Designing a nanobody against the methionine sulfoxide reductase MsrB

A loop tryptophan marks this site on MsrB, a peptide methionine sulfoxide reductase from Gammaproteobacteria that repairs oxidized methionine in proteins. The binder is a 125-residue nanobody. No binding has been measured: every structure and outcome here is a computed prediction. Numbering runs sequentially along each chain and follows no antibody scheme.

Target sequence: MKKINENLTPEELFVLKDKGTERPFTGKFDSFFEDGIYKCKNCDAELFRSDSKYDAGCGWPSFFEAANEKAIKYKEDNSIFGRPRTEILCASCDGHLGHVFEDGPKEKTGLRYCVNSISIDFDKEKNN

Starting nanobody: QVQLVETGGGLVQAGGSLRLSCAASGRDSGLYGMAWFRQAPGTEREFVALIFINGYTLYADSVKGRFVISRDNDKNMAYLQMNSLKSEDTAIYYCGALLPGIMPSYTDEADYDYWGQGTQVTVSS

A model of the two together, with the target as the first chain:
Amino acid sequence: MKKINENLTPEELFVLKDKGTERPFTGKFDSFFEDGIYKCKNCDAELFRSDSKYDAGCGWPSFFEAANEKAIKYKEDNSIFGRPRTEILCASCDGHLGHVFEDGPKEKTGLRYCVNSISIDFDKEKNN
Amino acid sequence: QVQLVETGGGLVQAGGSLRLSCAASGRDSGLYGMAWFRQAPGTEREFVALIFINGYTLYADSVKGRFVISRDNDKNMAYLQMNSLKSEDTAIYYCGALLPGIMPSYTDEADYDYWGQGTQVTVSS
Repeated sequence: MKKINENLTPEELFVLKDKGTERPFTGKFDSFFEDGIYKCKNCDAELFRSDSKYDAGCGWPSFFEAANEKAIKYKEDNSIFGRPRTEILCASCDGHLGHVFEDGPKEKTGLRYCVNSISIDFDKEKNN
Repeated sequence: QVQLVETGGGLVQAGGSLRLSCAASGRDSGLYGMAWFRQAPGTEREFVALIFINGYTLYADSVKGRFVISRDNDKNMAYLQMNSLKSEDTAIYYCGALLPGIMPSYTDEADYDYWGQGTQVTVSS
């Protein structure tokens, strides 16, 4: 993980740095659906747009698409034997965000970016 | 440790209905999700339905509108109501459970923490 923000709490570091997973249904952004941009909690890089957020029911904020093609880094995760997954990282700072799955909305991308709420922050929509 | 026991399987005529039950026991009380998978001879287990602890449900396309999953959290039970049964629904039906702690793929059997022994459903024409 690149340059760690000095203001991160131990709980934020557990997820962003140590690749922990917050408990489902506990996160600030789980049941949150306002217009705006989701940014990395560590480095403020733009990660997801609100128009890709949907209710997946799983207890973590879920998105069907990243904010842009360079927002997210993908890494094979074999840390649990017999359960290969794809880790998603902030492409700017390598902060751990969660995992991406292929069980998302078929009418969109078919993808579910399952994101720890504590790893992101929210900027309300900017008016033009 | 969690044990899962399926009941309610049997022989049923095409177009009929059947209700499966899955009883969870052991030292847990907070199963994050309970699901049904099925396996016909010569195939891999396939996802049928999932219900999360908050009541949110997911279904395979092949069963939408015909099957209804439900759960009783106080009794640690999950149910699968199967209506308008077809011969292609013939399979061994397995109950699976998810513990909290990792983000799972819903449809991948490898991501489930516990399994029952299965119950046979046979749909005759």

The tryptophan is target W60, and in the starting model binder Y32, M103 and P104 all rest against it. The binder's CDR2 lies along target D55 to C58, while its CDR3 reaches target arginines R83, R85 and R112. Each step mutates the current lead, meaning the best nanobody so far.

1. Predicted affinity after Y32→V + M103→S + Y112→E stands far below that of the starting design. Binder Y32 originally covers target P24, F25, C58 and W60, and binder M103 fills a pocket lined by target residues including W60, F101 and C114. Binder Y112 only grazes target R83. The variant cannot be placed reliably, so its contacts are unknown. Shrinking two well-packed side chains is a plausible cause, and the starting design remains the current lead.

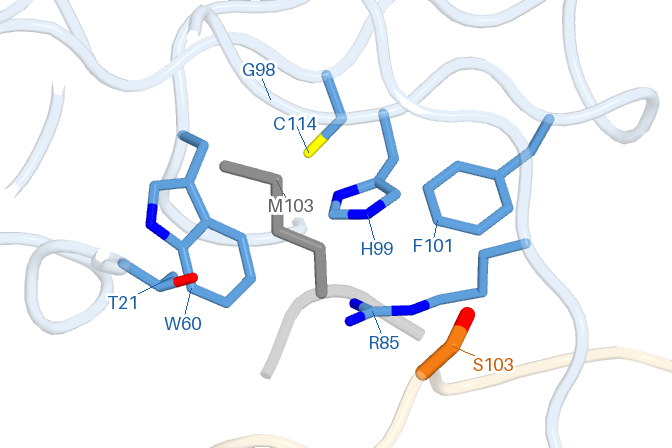
M103→S, overlaid on the earlier design's pose, with the old side chain gray, the new one orange, and target residues including W60, F101 and C114 blue. Dashes in these pictures mark polar contacts in a single prediction; the text counts only contacts that most of the models share.

2. Put simply, L98→R + A110→R is predicted to make the binder stick far less tightly. In the current lead, binder L98 has no stable contact with the target, and A110 hydrogen-bonds through its backbone to target R83. The variant yields no trustworthy pose, so contacts cannot tell us which arginine is responsible. The pair is dropped.

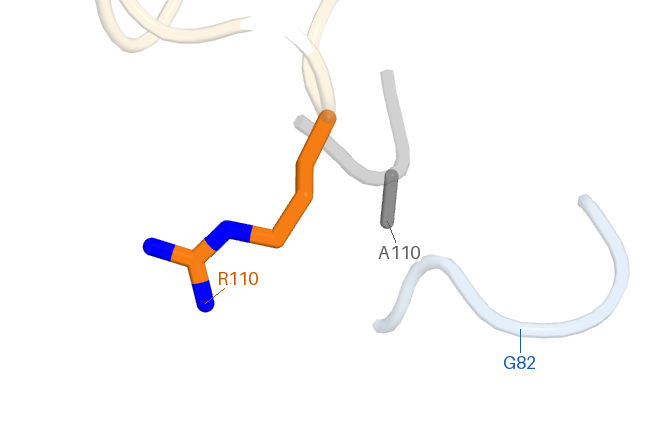
A110→R beside target G82.

3. The modelled interface for G30→S + S105→G + A110→R is likely better than that of the current lead. Binder R110 keeps the backbone bond to target R83 and adds packing on target P84. Binder G105 only brushes target F101, where serine packed, and position 30 makes no lasting contact either way. Binder Y106 also loses a hydrogen bond to target R112. The new packing or the freer glycine backbone may help, but neither is isolated. Since R110 is tolerated here, L98→R becomes the likelier culprit in step 2. All three mutations carry forward.

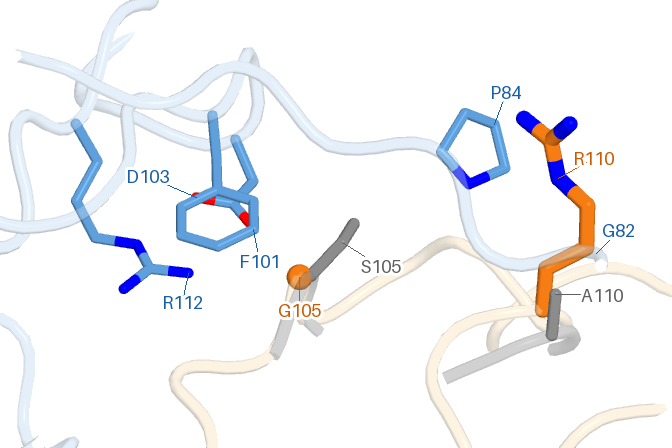
A110→R and S105→G, with target G82, P84, F101, D103 and R112.

4. In silico, D113→E should leave affinity about the same. The longer binder side chain gives up a salt bridge to target R83, and binder I102 stops packing on that arginine. These contacts apparently contribute little, perhaps because water competes well for the charged groups. The current lead keeps D113.

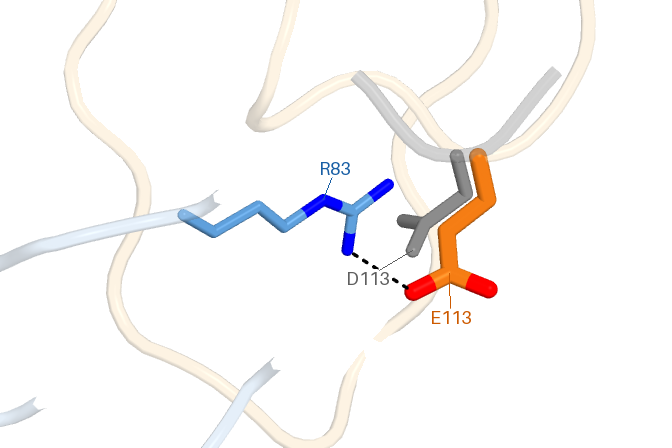
D113→E beside target R83.

5. The prediction for Y32→F + P104→A + Y106→W, in summary, is a large setback. Binder F32 keeps the ring's packing but has no hydroxyl to bond to the backbone of target C58. Binder A104 no longer rests on target W60. Binder W106 trades a hydrogen bond to target A56 for packing there, and loses touch with target C58. All three weaken contact with one target loop, so the blame cannot be divided. None is kept.

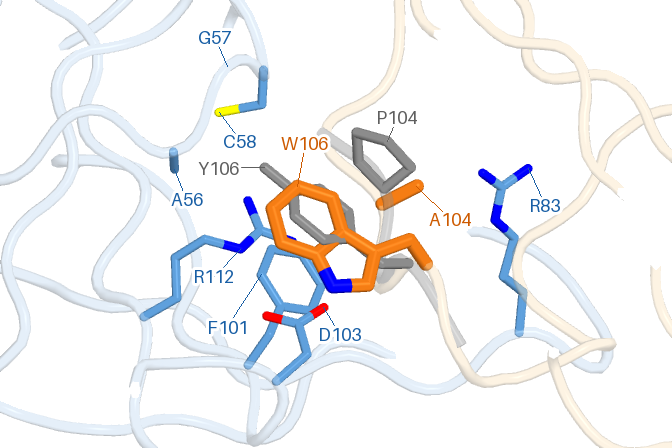
Y106→W and P104→A, with target residues including A56, C58, D103 and R112.

6. Computationally, the binder carrying G105→Q compares unfavorably with the current lead. Glutamine packs on target F101, but the neighboring binder Y106 loses both its hydrogen bond to target A56 and its packing on target C58. The larger side chain probably shifts the loop, so a contact gained at one position is paid for at the next. G105 stays.

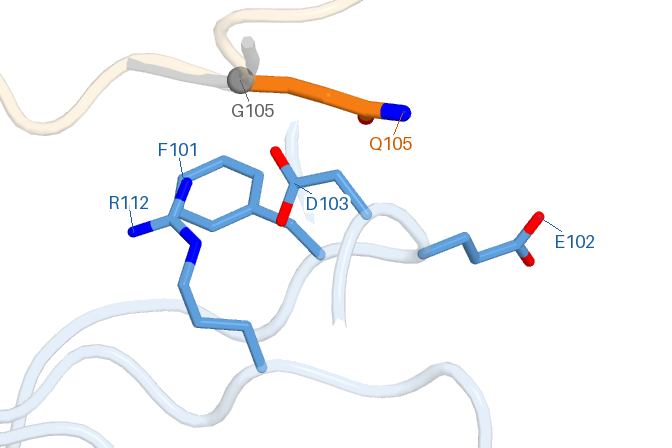
G105→Q among target F101, E102, D103 and R112.

7. Predicted affinity after Y106→F stands above that of the current lead. Removing the hydroxyl removes the hydrogen bond to the backbone of target A56. The ring still packs on target C58, D103 and R112, and the backbone bond to target D103 survives. This single mutation suggests that the hydroxyl costs more to bury than its bond repays. F106 carries forward.

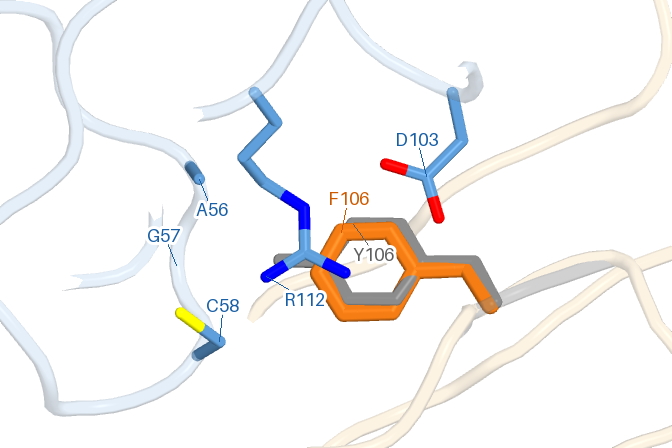
Y106→F with target A56, G57, C58, D103 and R112.

8. Put simply, N54→D + D111→R is expected to loosen the binder's hold greatly. Beforehand, binder N54 lies against target F25, and binder D111 skims target R83 and R85. No dependable pose emerges for the variant. An acid beside an aromatic ring and an arginine near two others could each be costly, but both explanations are conjecture. The current lead is unchanged.

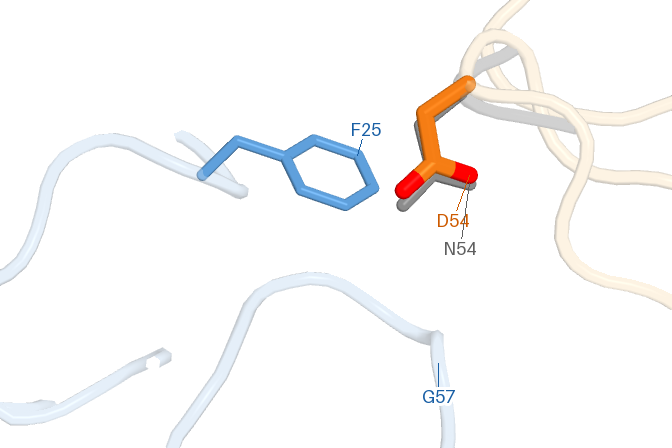
N54→D, overlaid on the earlier design's pose, with target F25 and G57.

9. The modelled interface for I53→Y + F106→Y + R110→G is likely far worse than that of the current lead. Binder Y53 loses the contact isoleucine makes with target F25. Binder G110 keeps the backbone bond to target R83 but has no side chain to lay on target P84. Binder Y106 gains a hydrogen bond to target R112, although step 7 favors phenylalanine there. The lost packing may compound the cost of that reversal, and the variant is set aside.

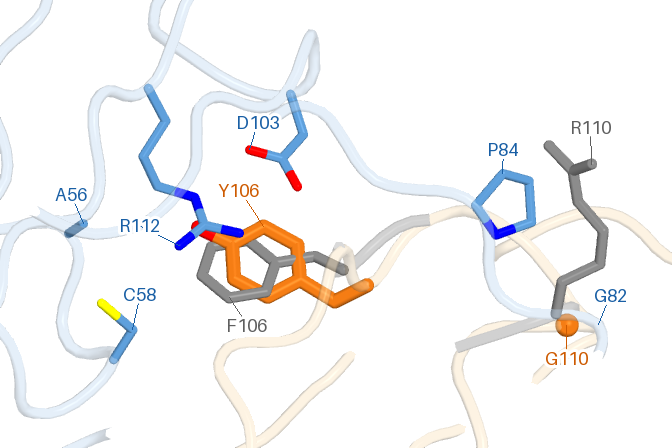
F106→Y and R110→G, with target residues including C58, P84, D103 and R112.

10. In silico, L58→H + I102→E should raise affinity. Binder L58 has no regular partner, whereas histidine packs on target A56 and hydrogen-bonds to its backbone. Binder E102 retains contact with target I80 and moves from target R83 to R85, forming a salt bridge. Glutamate suits such a spot because its carbon chain can pack while its tip pairs with arginine. Either mutation could supply the gain, and both enter the current lead.

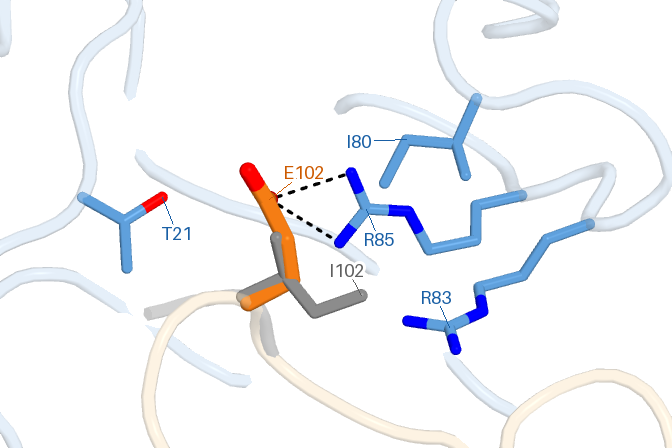
I102→E with target T21, I80, R83 and R85.

11. For Y32→W + G101→D + F106→L, the computed verdict is a major setback. Binder W32 keeps the same partners as tyrosine, and D101, like glycine, hardly reaches target T21. Binder L106 loses the ring's packing on target A56 and C58. Elsewhere, binder H58 and E102 stop packing on target A56 and R85, respectively. The missing ring is a reasonable suspect, though bulk at 32 or charge at 101 may contribute. All three are discarded.

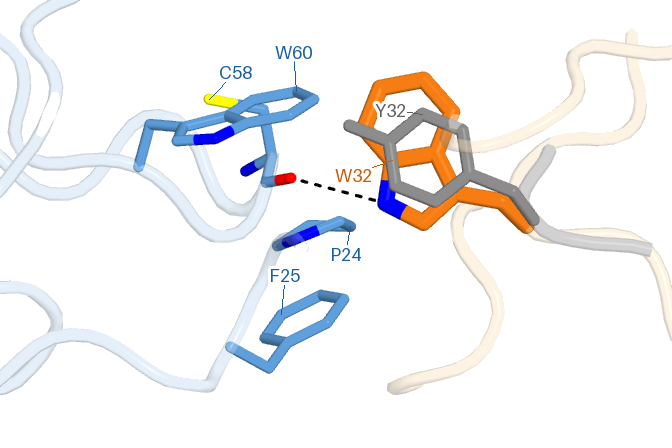
Y32→W against target P24, F25, C58 and W60.

12. Computationally, the binder carrying P100→V binds comparably to the current lead. Valine rests on target P24 as proline does, and binder E102 gains a hydrogen bond to target T21 with no evident benefit. Either compact nonpolar side chain seems adequate, and P100 is retained.

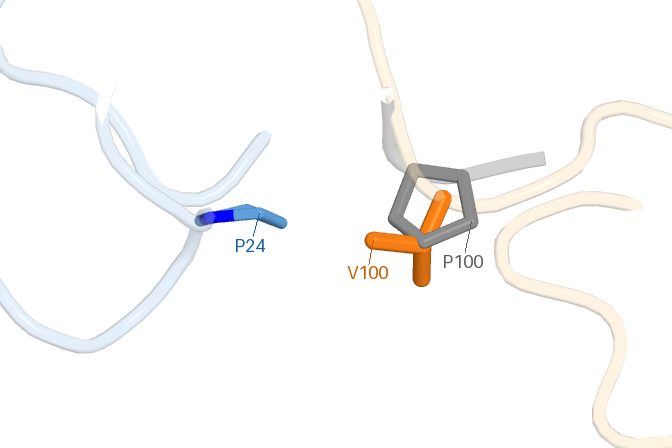
P100→V beside target P24.

13. Predicted affinity after F52→G + P104→T falls far below that of the current lead. Glycine removes the binder ring that covers target G57 and C58. Binder T104 keeps the backbone bond to target R112 but leaves target W60. The losses spread, with binder Y32 also leaving target W60 and binder H58 releasing target A56. One or both original residues may therefore help position their neighbors. Both stay in the current lead.

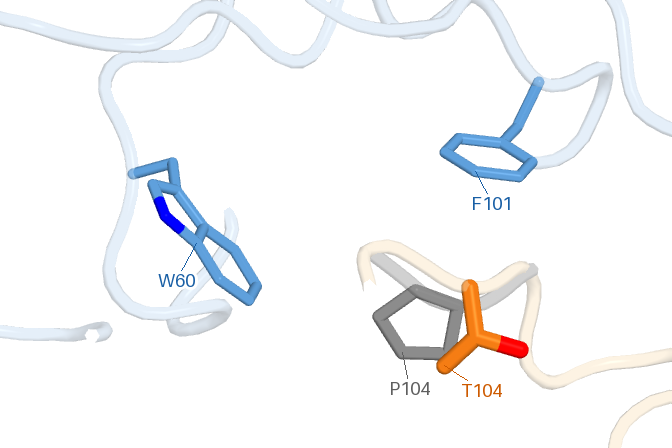
P104→T with target W60 and F101.

14. Put simply, Y56→N + M103→R is predicted to make the binder stick much less tightly. Binder N56 hydrogen-bonds to target G57 but gives up target D55 and A56. Binder R103 still occupies the pocket and bonds to target H99 and N116, yet loses packing on target V115 and N116. Binder P100 and P104 also lose their packing. Burying a charge in a largely nonpolar pocket may outweigh the new bonds, though the lost tyrosine could matter too. Neither mutation is kept.

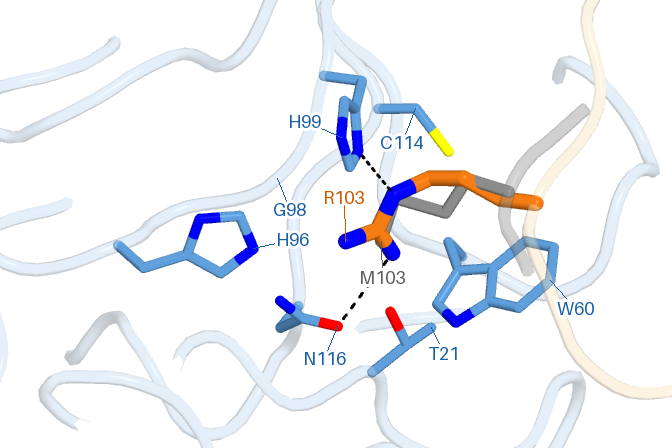
M103→R among target residues including W60, H99, C114 and N116.

15. The modelled interface for Y56→W + P100→L + F106→V is likely much poorer than that of the current lead. Binder W56 still packs along target D55 to G57 but loses the hydrogen bond to the D55 backbone. Binder L100 stays on target P24. Binder V106 holds only target D103, losing target A56, C58 and R112. As in step 11, losing the ring at 106 may be costly, but that change is not isolated. The current lead stands.

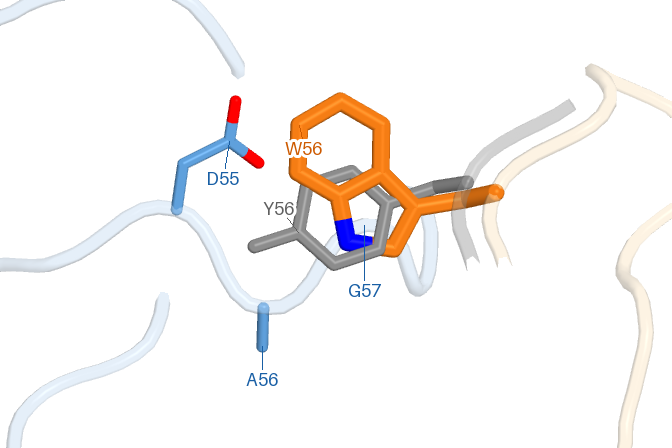
Y56→W with target D55, A56 and G57.

The best design is the one from step 10, carrying G30→S + L58→H + I102→E + S105→G + Y106→F + A110→R. It is predicted to bind far better than the starting nanobody, and its interface is modelled with confidence.

Final nanobody: QVQLVETGGGLVQAGGSLRLSCAASGRDSSLYGMAWFRQAPGTEREFVALIFINGYTHYADSVKGRFVISRDNDKNMAYLQMNSLKSEDTAIYYCGALLPGEMPGFTDERDYDYWGQGTQVTVSS

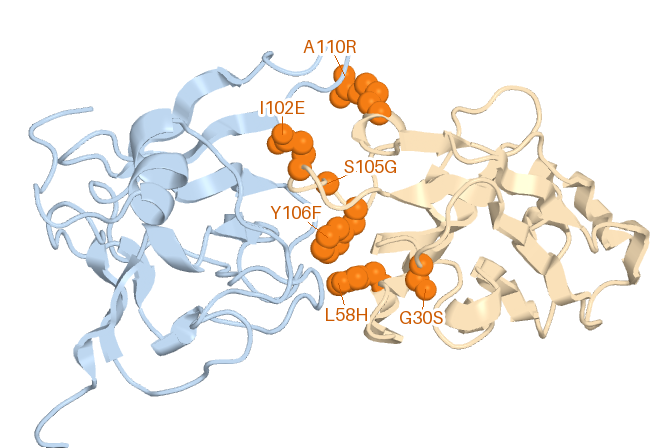
The whole final complex, with the target pale blue, the binder pale orange, and side chains that differ from the start as orange spheres.

What does this target want from a binder? The predictions favor close packing around target W60, with binder M103 in the pocket, P104 beside it, and Y32 supplying both a ring and a hydrogen bond. They also favor aromatic binder residues F52 and Y56 along target D55 to C58. These positions are only mutated in combination, so their individual importance is inferred. The most direct evidence favors phenylalanine over tyrosine at binder 106 and glycine over glutamine at 105.

Around this core, the favored binder offers H58 to target A56, an acidic E102 to target R85, and a long R110 side chain to target P84. Binder position 100 accepts proline or valine, and 113 accepts either acid. The predictions disfavor combinations that shrink the core side chains, put a charge in the methionine pocket, or replace the ring at 106 with an aliphatic group. An added hydrogen bond is no guarantee of better predicted binding, especially when packing is lost with it.